Student: Which surface of the target does this nanobody cover?

Tutor: A largely hydrophobic patch formed by helices, neighboring loops and an exposed strand edge, on a polymerase nucleotidyl transferase domain-containing protein from Candidatus Viridilinea mediisalina. All structures and binding effects here are computed estimates, untested by experiment.

Student: Here are the sequences, each numbered sequentially rather than by an antibody scheme.

Target: MNTYPPIVANALDTLSLFCREWGIIEVALFGSVLRDDFHAASDIDLLVRFHDDVDYSLFDLVRMGDQLEAIFGRHVDIIDRKALEQSANPIRRNSIFDSAEVIYAER

Starting nanobody: QVQLQESGGGLVQPGGSLTLSCAASGYAGRFPEMGWFRQAPGKENEGVAAIDTIDGETTYADSVKGRFTISRDNAKDTVYLRMNSLKPEDTAIYYCASLPLGGVEVLLKIYWGQGTQVTVSS

In silico complex, binder last:
Amino acid sequence: MNTYPPIVANALDTLSLFCREWGIIEVALFGSVLRDDFHAASDIDLLVRFHDDVDYSLFDLVRMGDQLEAIFGRHVDIIDRKALEQSANPIRRNSIFDSAEVIYAER
Amino acid sequence: QVQLQESGGGLVQPGGSLTLSCAASGYAGRFPEMGWFRQAPGKENEGVAAIDTIDGETTYADSVKGRFTISRDNAKDTVYLRMNSLKPEDTAIYYCASLPLGGVEVLLKIYWGQGTQVTVSS
Repeated sequence: MNTYPPIVANALDTLSLFCREWGIIEVALFGSVLRDDFHAASDIDLLVRFHDDVDYSLFDLVRMGDQLEAIFGRHVDIIDRKALEQSANPIRRNSIFDSAEVIYAER
Repeated sequence: QVQLQESGGGLVQPGGSLTLSCAASGYAGRFPEMGWFRQAPGKENEGVAAIDTIDGETTYADSVKGRFTISRDNAKDTVYLRMNSLKPEDTAIYYCASLPLGGVEVLLKIYWGQGTQVTVSS
């Protein structure tokens, strides 16, 4: 049986291809998708780690967002893991890290 | 709160020119990358031009190279799109977009203006 919500489990193969295209080495879920209050209108919240060599443009970020919306069938928020690690707000940082569940990791 | 305000759209004949502007406000940090996208009816959103407001590097869609020029005024947090040799296929709603830098923002969120209509009609 799958440990992921169905909307995520059905997307994993396509997400893997997306991550390889964009140089993403890790993706974790957090937020409402992991809780009982997740519903059809809920966003998908992703914590994303990019490869250190990745440098994306504004055009790239828009394409990335559109592709993720197509993959999950709803709006997707992305938090850069490196930016979160450097955040001065420890309550928000720790809350996200404590709840995050990895769904993709590069070998 | 980040706000992007476009202006300069309108109706123009083929071969004509327009200049769009986009003023950014409501954020204490810099707007290191700003650009223009467009959407024609029934088509996907298309990147048109972008500028790195720190080093001035520009990117253009192939369909507009040589005809459109993006520029910046960092003192006003404003970018401009000068559109020359306009064609009917340039007809679209043009949207300004930006990714703010600095502050407490950890979300990779692109901010969008409301759009300005450009119509090129023979």

How do they meet?

Tutor: The binder's Glu33, Phe37, Ala50, Thr59, Leu99, Ile110 and Trp112 gather around the target's helical Leu58, Phe59, Leu61 and Val62. CDR3 residues 106 to 108 lie along the target strand running from Asp77 to Asp80. Each mutant builds on the incumbent, the best design so far.

Student: The first mutant has glycine in place of Val104, threonine in place of Glu105 and valine in place of Ile110, all in CDR3. How does it fare?

Tutor: It is predicted to bind more tightly and becomes the incumbent. Position 104 loses a faint touch on the target's Arg92, and 105 has no lasting contact either way. Val110 keeps the target's Leu58 and Val62 but gives up Leu61. Meanwhile, binder Val106 gains a backbone hydrogen bond with target Asp80, and binder Leu107 reaches Ile79. The loop may sit better along the strand, though no single swap can take the credit.

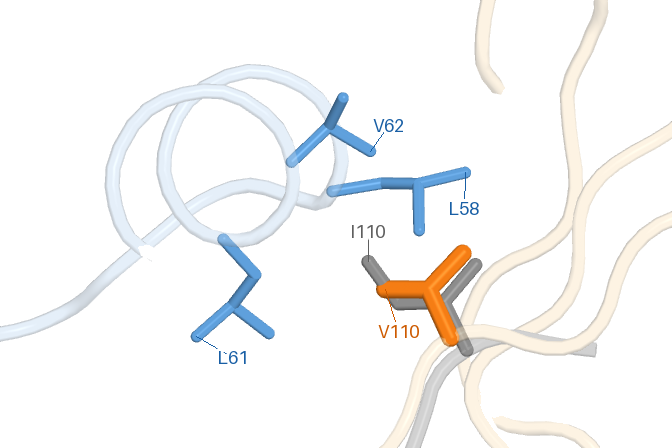
Valine in place of Ile110 near target Leu58, Leu61 and Val62, with the old side chain gray, the new one orange and target residues blue. In every panel, a dashed line is a polar contact in that particular model; the discussion ignores those that don't recur across predictions.

Student: What about serine in place of Thr59, in CDR2?

Tutor: Predicted binding is about the same, so the incumbent stays. Threonine rests against the target's Phe59, while serine, a methyl group smaller, only grazes it. That contact seems to contribute little.

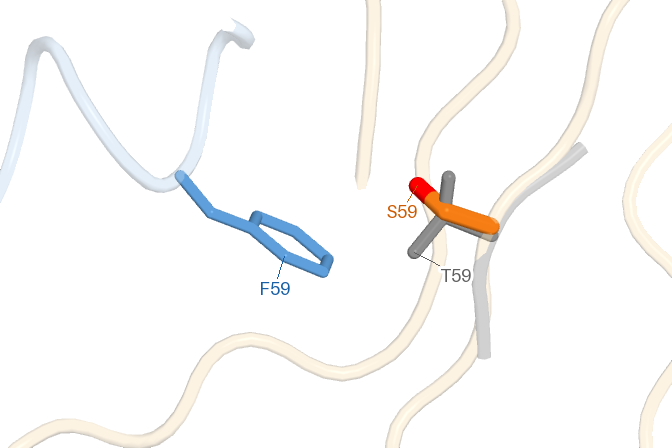
Serine in place of Thr59, beside target Phe59.

Student: And glycine in place of Ala50, also in CDR2?

Tutor: It ties with the incumbent in silico and is not kept. Most of the contact with target Phe59 goes, as does binder Glu33's hydrogen bond to the backbone of Leu58. Neither appears essential.

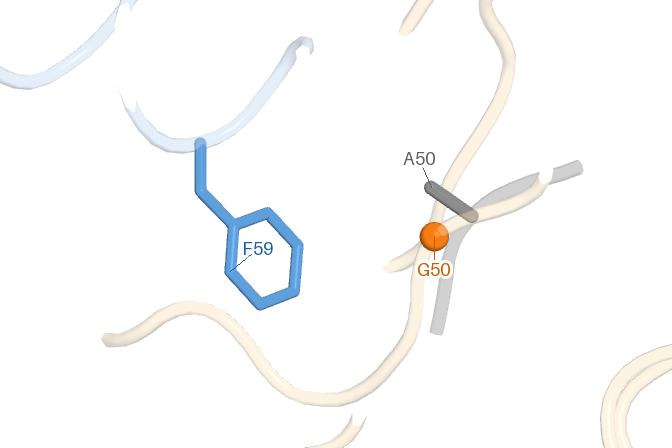
Glycine in place of Ala50, beside target Phe59.

Student: What does lysine in place of Val110 do?

Tutor: It is predicted to weaken binding severely. Valine nestles against the target's Leu58 and Val62, whereas with lysine the model finds no reliable arrangement of the complex. Burying a charge among those hydrophobic side chains is probably too costly.

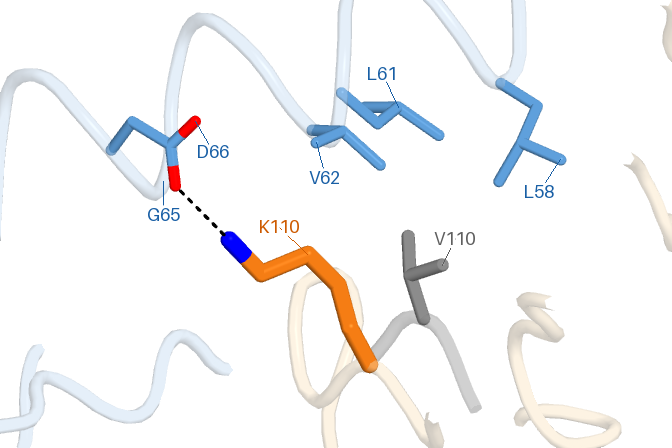
Lysine in place of Val110, with target Leu58, Leu61, Val62, Gly65 and Asp66.

Student: Suppose we combine glutamine in place of Met34 in CDR1, tryptophan in place of Gly104 and lysine in place of Leu108?

Tutor: That mutant is less likely to bind, by the model. Position 34 skims the target's Leu58 either way. Leu108 lay against the target's Phe50, Ile78 and Asp80, with a backbone hydrogen bond to Ile78, but lysine holds none of this. The binder shifts, and its Val106 leaves Ile79, Asp80 and Ala83 for Phe50 and Ile78. Trp104 spreads over the target's Ile79, Ala83, Leu84, Ser87 and Arg92, hydrogen bonding to Asp80 and Ser87. These new contacts apparently cannot make up for the displaced loop.

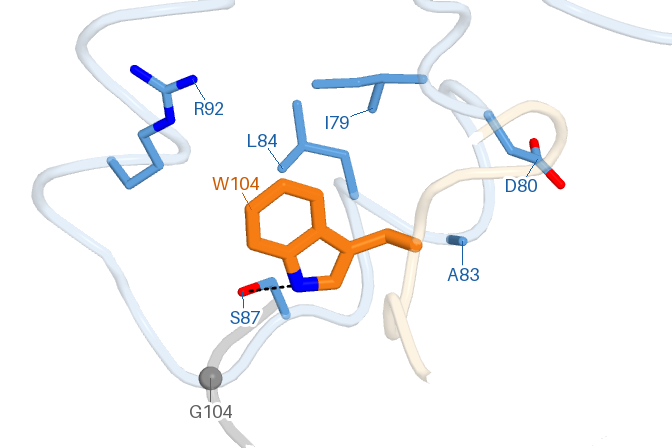
Tryptophan in place of Gly104 near target Ile79, Asp80, Ala83, Leu84, Ser87 and Arg92, with the old binder overlaid on the new pose.

Student: How about leucine in place of Gly104, threonine in place of Leu107 and tyrosine in place of Leu108?

Tutor: Together they underperform in silico. Leu104 just brushes the target's Ser87, and Thr107 keeps Ile79 but loses Asp77. Tyr108 retains leucine's contacts, adding the target's Leu61 and a hydrogen bond to Asp80. The contacts don't readily explain the decline.

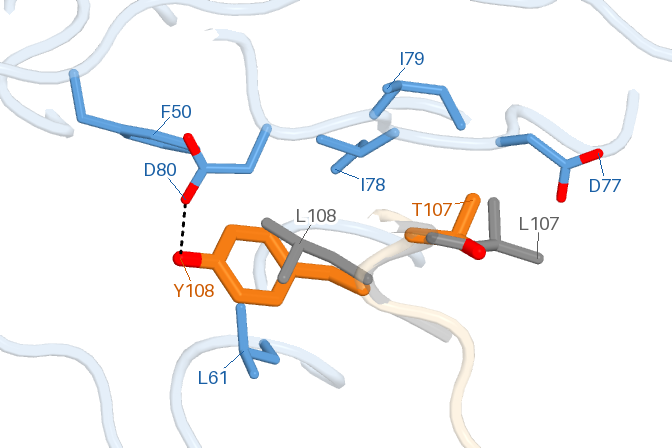
Tyrosine in place of Leu108 and threonine in place of Leu107, with target Phe50, Leu61 and Asp77 through Asp80.

Student: What if the only swap is phenylalanine in place of Leu107?

Tutor: The model sees no real change in binding. The ring lies against the target's Asp77 and Ile79 just as leucine does, so the extra bulk fits without evident benefit.

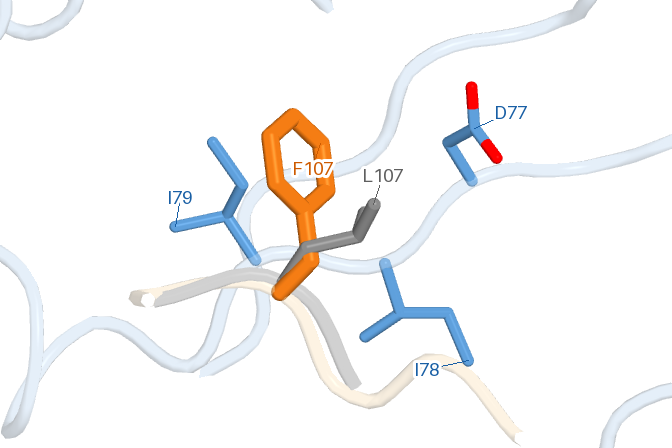
Phenylalanine in place of Leu107, beside target Asp77, Ile78 and Ile79.

Student: And serine in place of Leu107?

Tutor: Predicted binding again holds level, and leucine stays. Serine loses the target's Asp77 and only glances off Ile78 and Ile79, suggesting that this side chain bears little of the load.

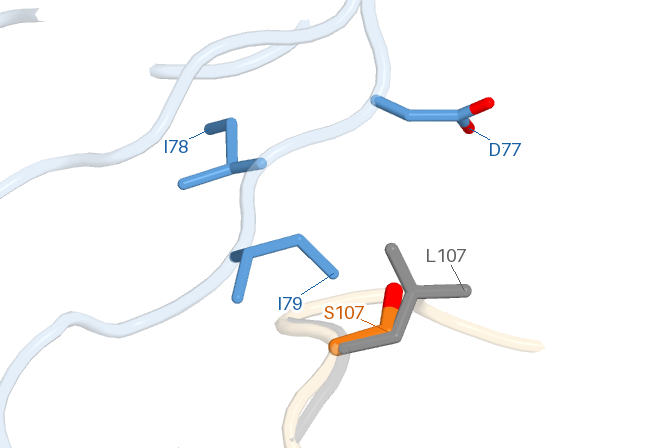
Serine in place of Leu107, beside target Asp77, Ile78 and Ile79.

Student: What happens with tyrosine in place of Gly104, lysine in place of Leu107 and histidine in place of Leu108?

Tutor: The mutant is far less likely to bind, by the model. No trustworthy pose emerges, so there are no new contacts to inspect. Putting a more polar residue where Leu108 met the target's Phe50 and Ile78 is a plausible cause, but the other swaps may share the blame.

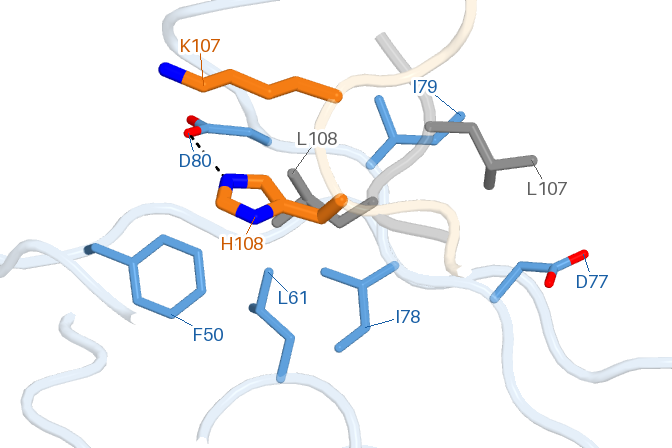
Histidine in place of Leu108 and lysine in place of Leu107, with target Phe50, Leu61 and Asp77 through Asp80.

Student: What about tyrosine in place of Ala50?

Tutor: It performs much like the incumbent in silico, so alanine remains. Tyrosine reaches the target's Ser57 and Leu58 as well as Phe59, but binder Thr59 loses its contact with Phe59. With glycine also tolerated, size seems to matter little here.

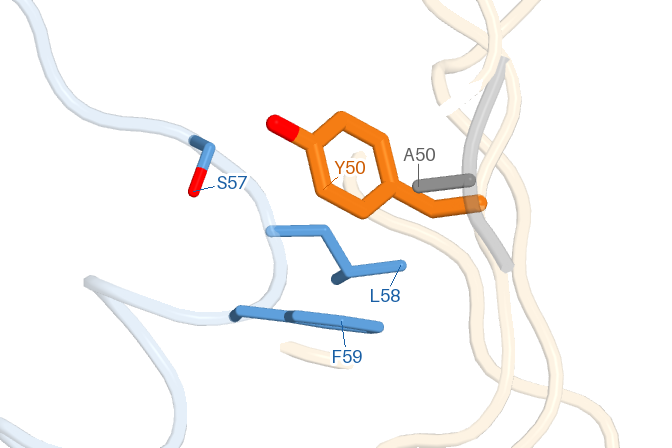
Tyrosine in place of Ala50, beside target Ser57, Leu58 and Phe59.

Student: Now take leucine in place of Val106, isoleucine in place of Leu107 and tyrosine in place of Leu108.

Tutor: This combination is predicted to bind more weakly. Leu106 keeps the target's Ala83 and Leu84 and adds Ser87, but loses Ile79 and the backbone bond to Asp80. Ile107 keeps only Ile79. Tyr108 still bonds to the target's Ile78 backbone, and gains Leu61 and a hydrogen bond to Asp80, yet no longer nestles against Phe50 or Ile78. The larger side chains may pry the loop from the strand.

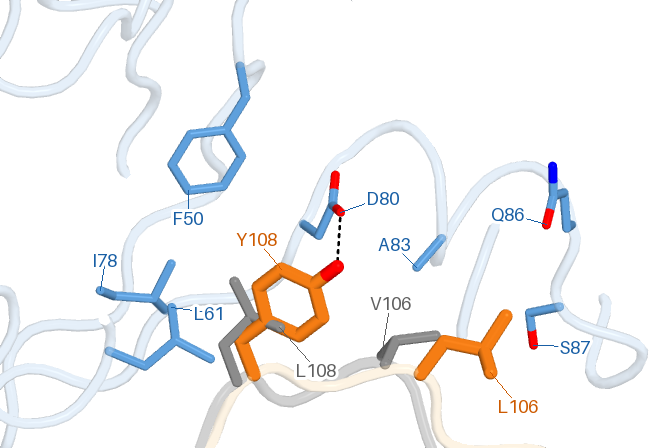
Leucine in place of Val106 and tyrosine in place of Leu108, with target Phe50, Leu61, Ile78, Asp80, Ala83 and Ser87.

Student: And methionine in place of Thr59?

Tutor: Binding is predicted to stay much as it is, and the incumbent stands. The longer side chain keeps the target's Phe59 and adds Ser57, but this position seems indifferent to a little more or less contact.

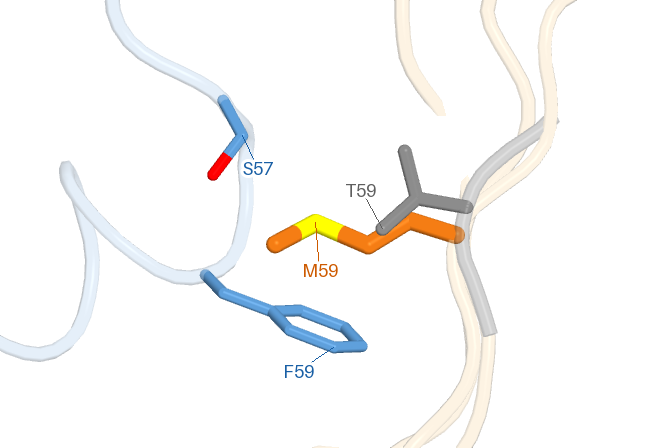
Methionine in place of Thr59, beside target Ser57 and Phe59.

Student: What of glycine in place of Ile54 in CDR2, proline in place of Leu107 and leucine in place of Val110?

Tutor: They underperform badly in silico. Position 54 has no persistent contact before or after. Pro107 loses the target's Asp77 and Ile79, and Leu110 trades Leu58 for Leu61 while keeping Val62. The binder moves: its Lys109 meets Asp77, and its Val106 lets go of Ile79, Ala83 and the Asp80 backbone. Since serine is tolerated at 107, proline's constrained backbone is a likelier culprit than the lost side-chain contacts, though it isn't tested alone.

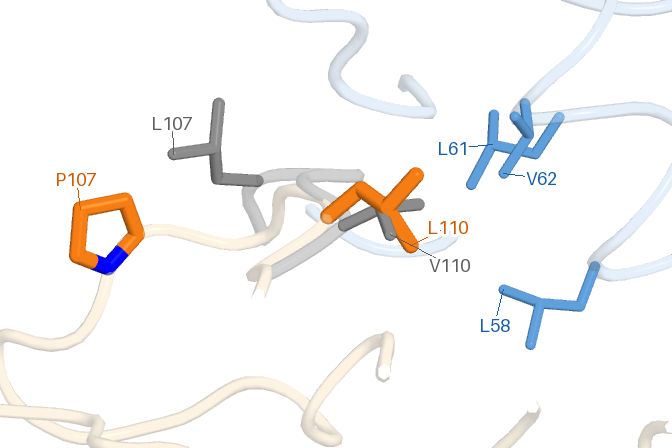
Leucine in place of Val110 and proline in place of Leu107, with target Leu58, Leu61 and Val62 and the old binder overlaid on the new pose.

Student: What does leucine in place of Glu33, in CDR1, do?

Tutor: It is predicted to strengthen binding, and this mutant becomes the incumbent. Glutamate touched the target's Ser57 and Leu58 and hydrogen bonded to the Leu58 backbone. Leucine keeps only the contact with Leu58. A nonpolar neighbor probably suits that residue better than a charge, which must shed water for its hydrogen bond.

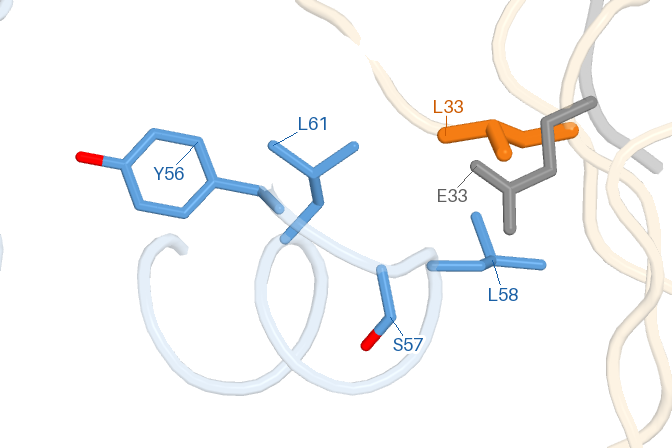
Leucine in place of Glu33, with target Tyr56, Ser57, Leu58 and Leu61.

Student: And valine in place of Gly102, in CDR3?

Tutor: Weaker binding is predicted. Neither residue makes steady contact with the target, so contacts offer no explanation. Glycine may allow a loop shape that valine resists.

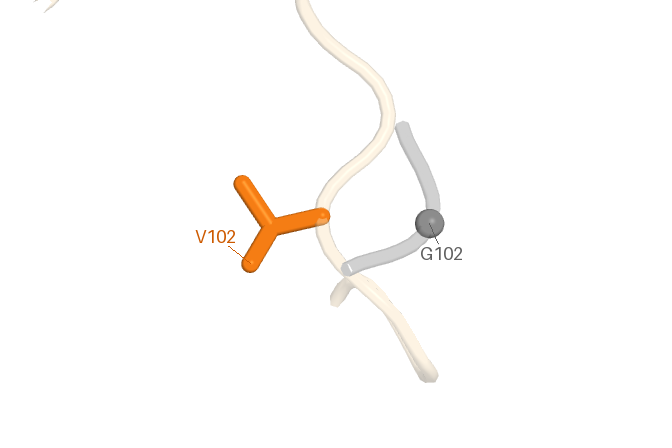
Valine in place of Gly102, with no target residue close enough to draw.

Student: How about glutamate in place of Leu33, glycine in place of Val106 and isoleucine in place of Leu108?

Tutor: By the model, that mutant is less likely to bind. Glu33 regains its hydrogen bond to the target's Leu58. Gly106 keeps the backbone bond to Asp80 but loses Ile79, Ala83 and Leu84. Ile108 preserves leucine's contacts and adds Leu61, while the backbones of binder Gly104 and Thr105 bond to the target's Ser87 and Arg92, respectively. Undoing the favorable swap at 33 probably hurts, and removing valine's side chain may too.

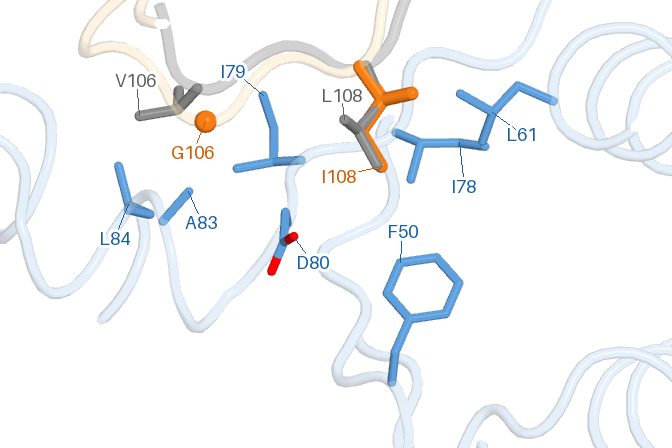
Glycine in place of Val106 and isoleucine in place of Leu108, with target Phe50, Leu61, Ile78, Ile79, Asp80, Ala83 and Leu84.

Student: What about lysine in place of Pro32, in CDR1?

Tutor: It leaves predicted binding essentially unchanged and is not adopted. Neither residue engages the target consistently, which may be why a charge is harmless here.

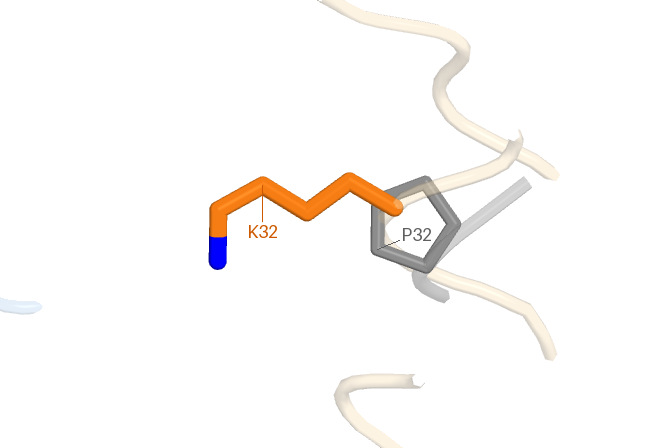
Lysine in place of Pro32, with no target residue close enough to draw.

Student: So which design is best overall?

Tutor: The one with leucine in place of Glu33, glycine in place of Val104, threonine in place of Glu105 and valine in place of Ile110. It far outperforms the start in silico, although its modeled interface is only moderately certain.

Its sequence is: QVQLQESGGGLVQPGGSLTLSCAASGYAGRFPLMGWFRQAPGKENEGVAAIDTIDGETTYADSVKGRFTISRDNAKDTVYLRMNSLKPEDTAIYYCASLPLGGGTVLLKVYWGQGTQVTVSS

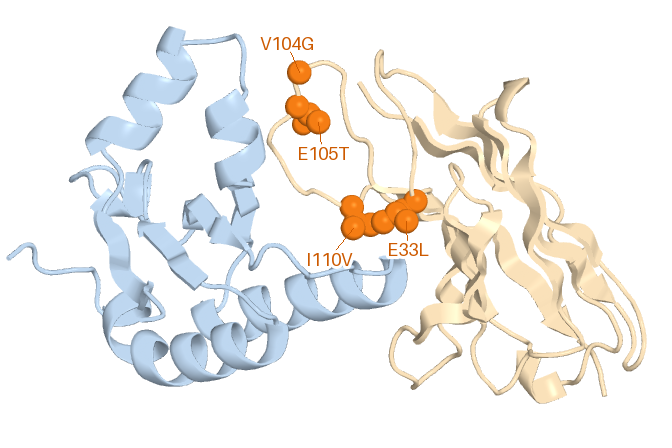
The final complex, with the target pale blue, the binder pale orange and side chains that differ from the start as orange spheres.

Student: What does this target want from a binder?

Tutor: The predictions favor hydrophobic cover for the target's Leu58, Phe59, Leu61 and Val62. Leucine at binder position 33 and valine at 110 supply it, alongside Phe37, Leu99 and Trp112, which are never varied. They also favor CDR3 pairing with the target's strand: Val106 bonding to the Asp80 backbone while touching Ile79, Ala83 and Leu84, and Leu108 bonding to Ile78 while resting against Phe50. Compact aliphatic side chains look best at both, though they change only in combinations.

Binder positions 32, 50, 59 and 107 tolerate the single swaps tried, without gain. The predictions argue against charge at 33 or 110 and valine at 102, and less certainly against proline at 107, polar or aromatic residues at 108 and bulk at 104. Extra contacts alone do not make a better design.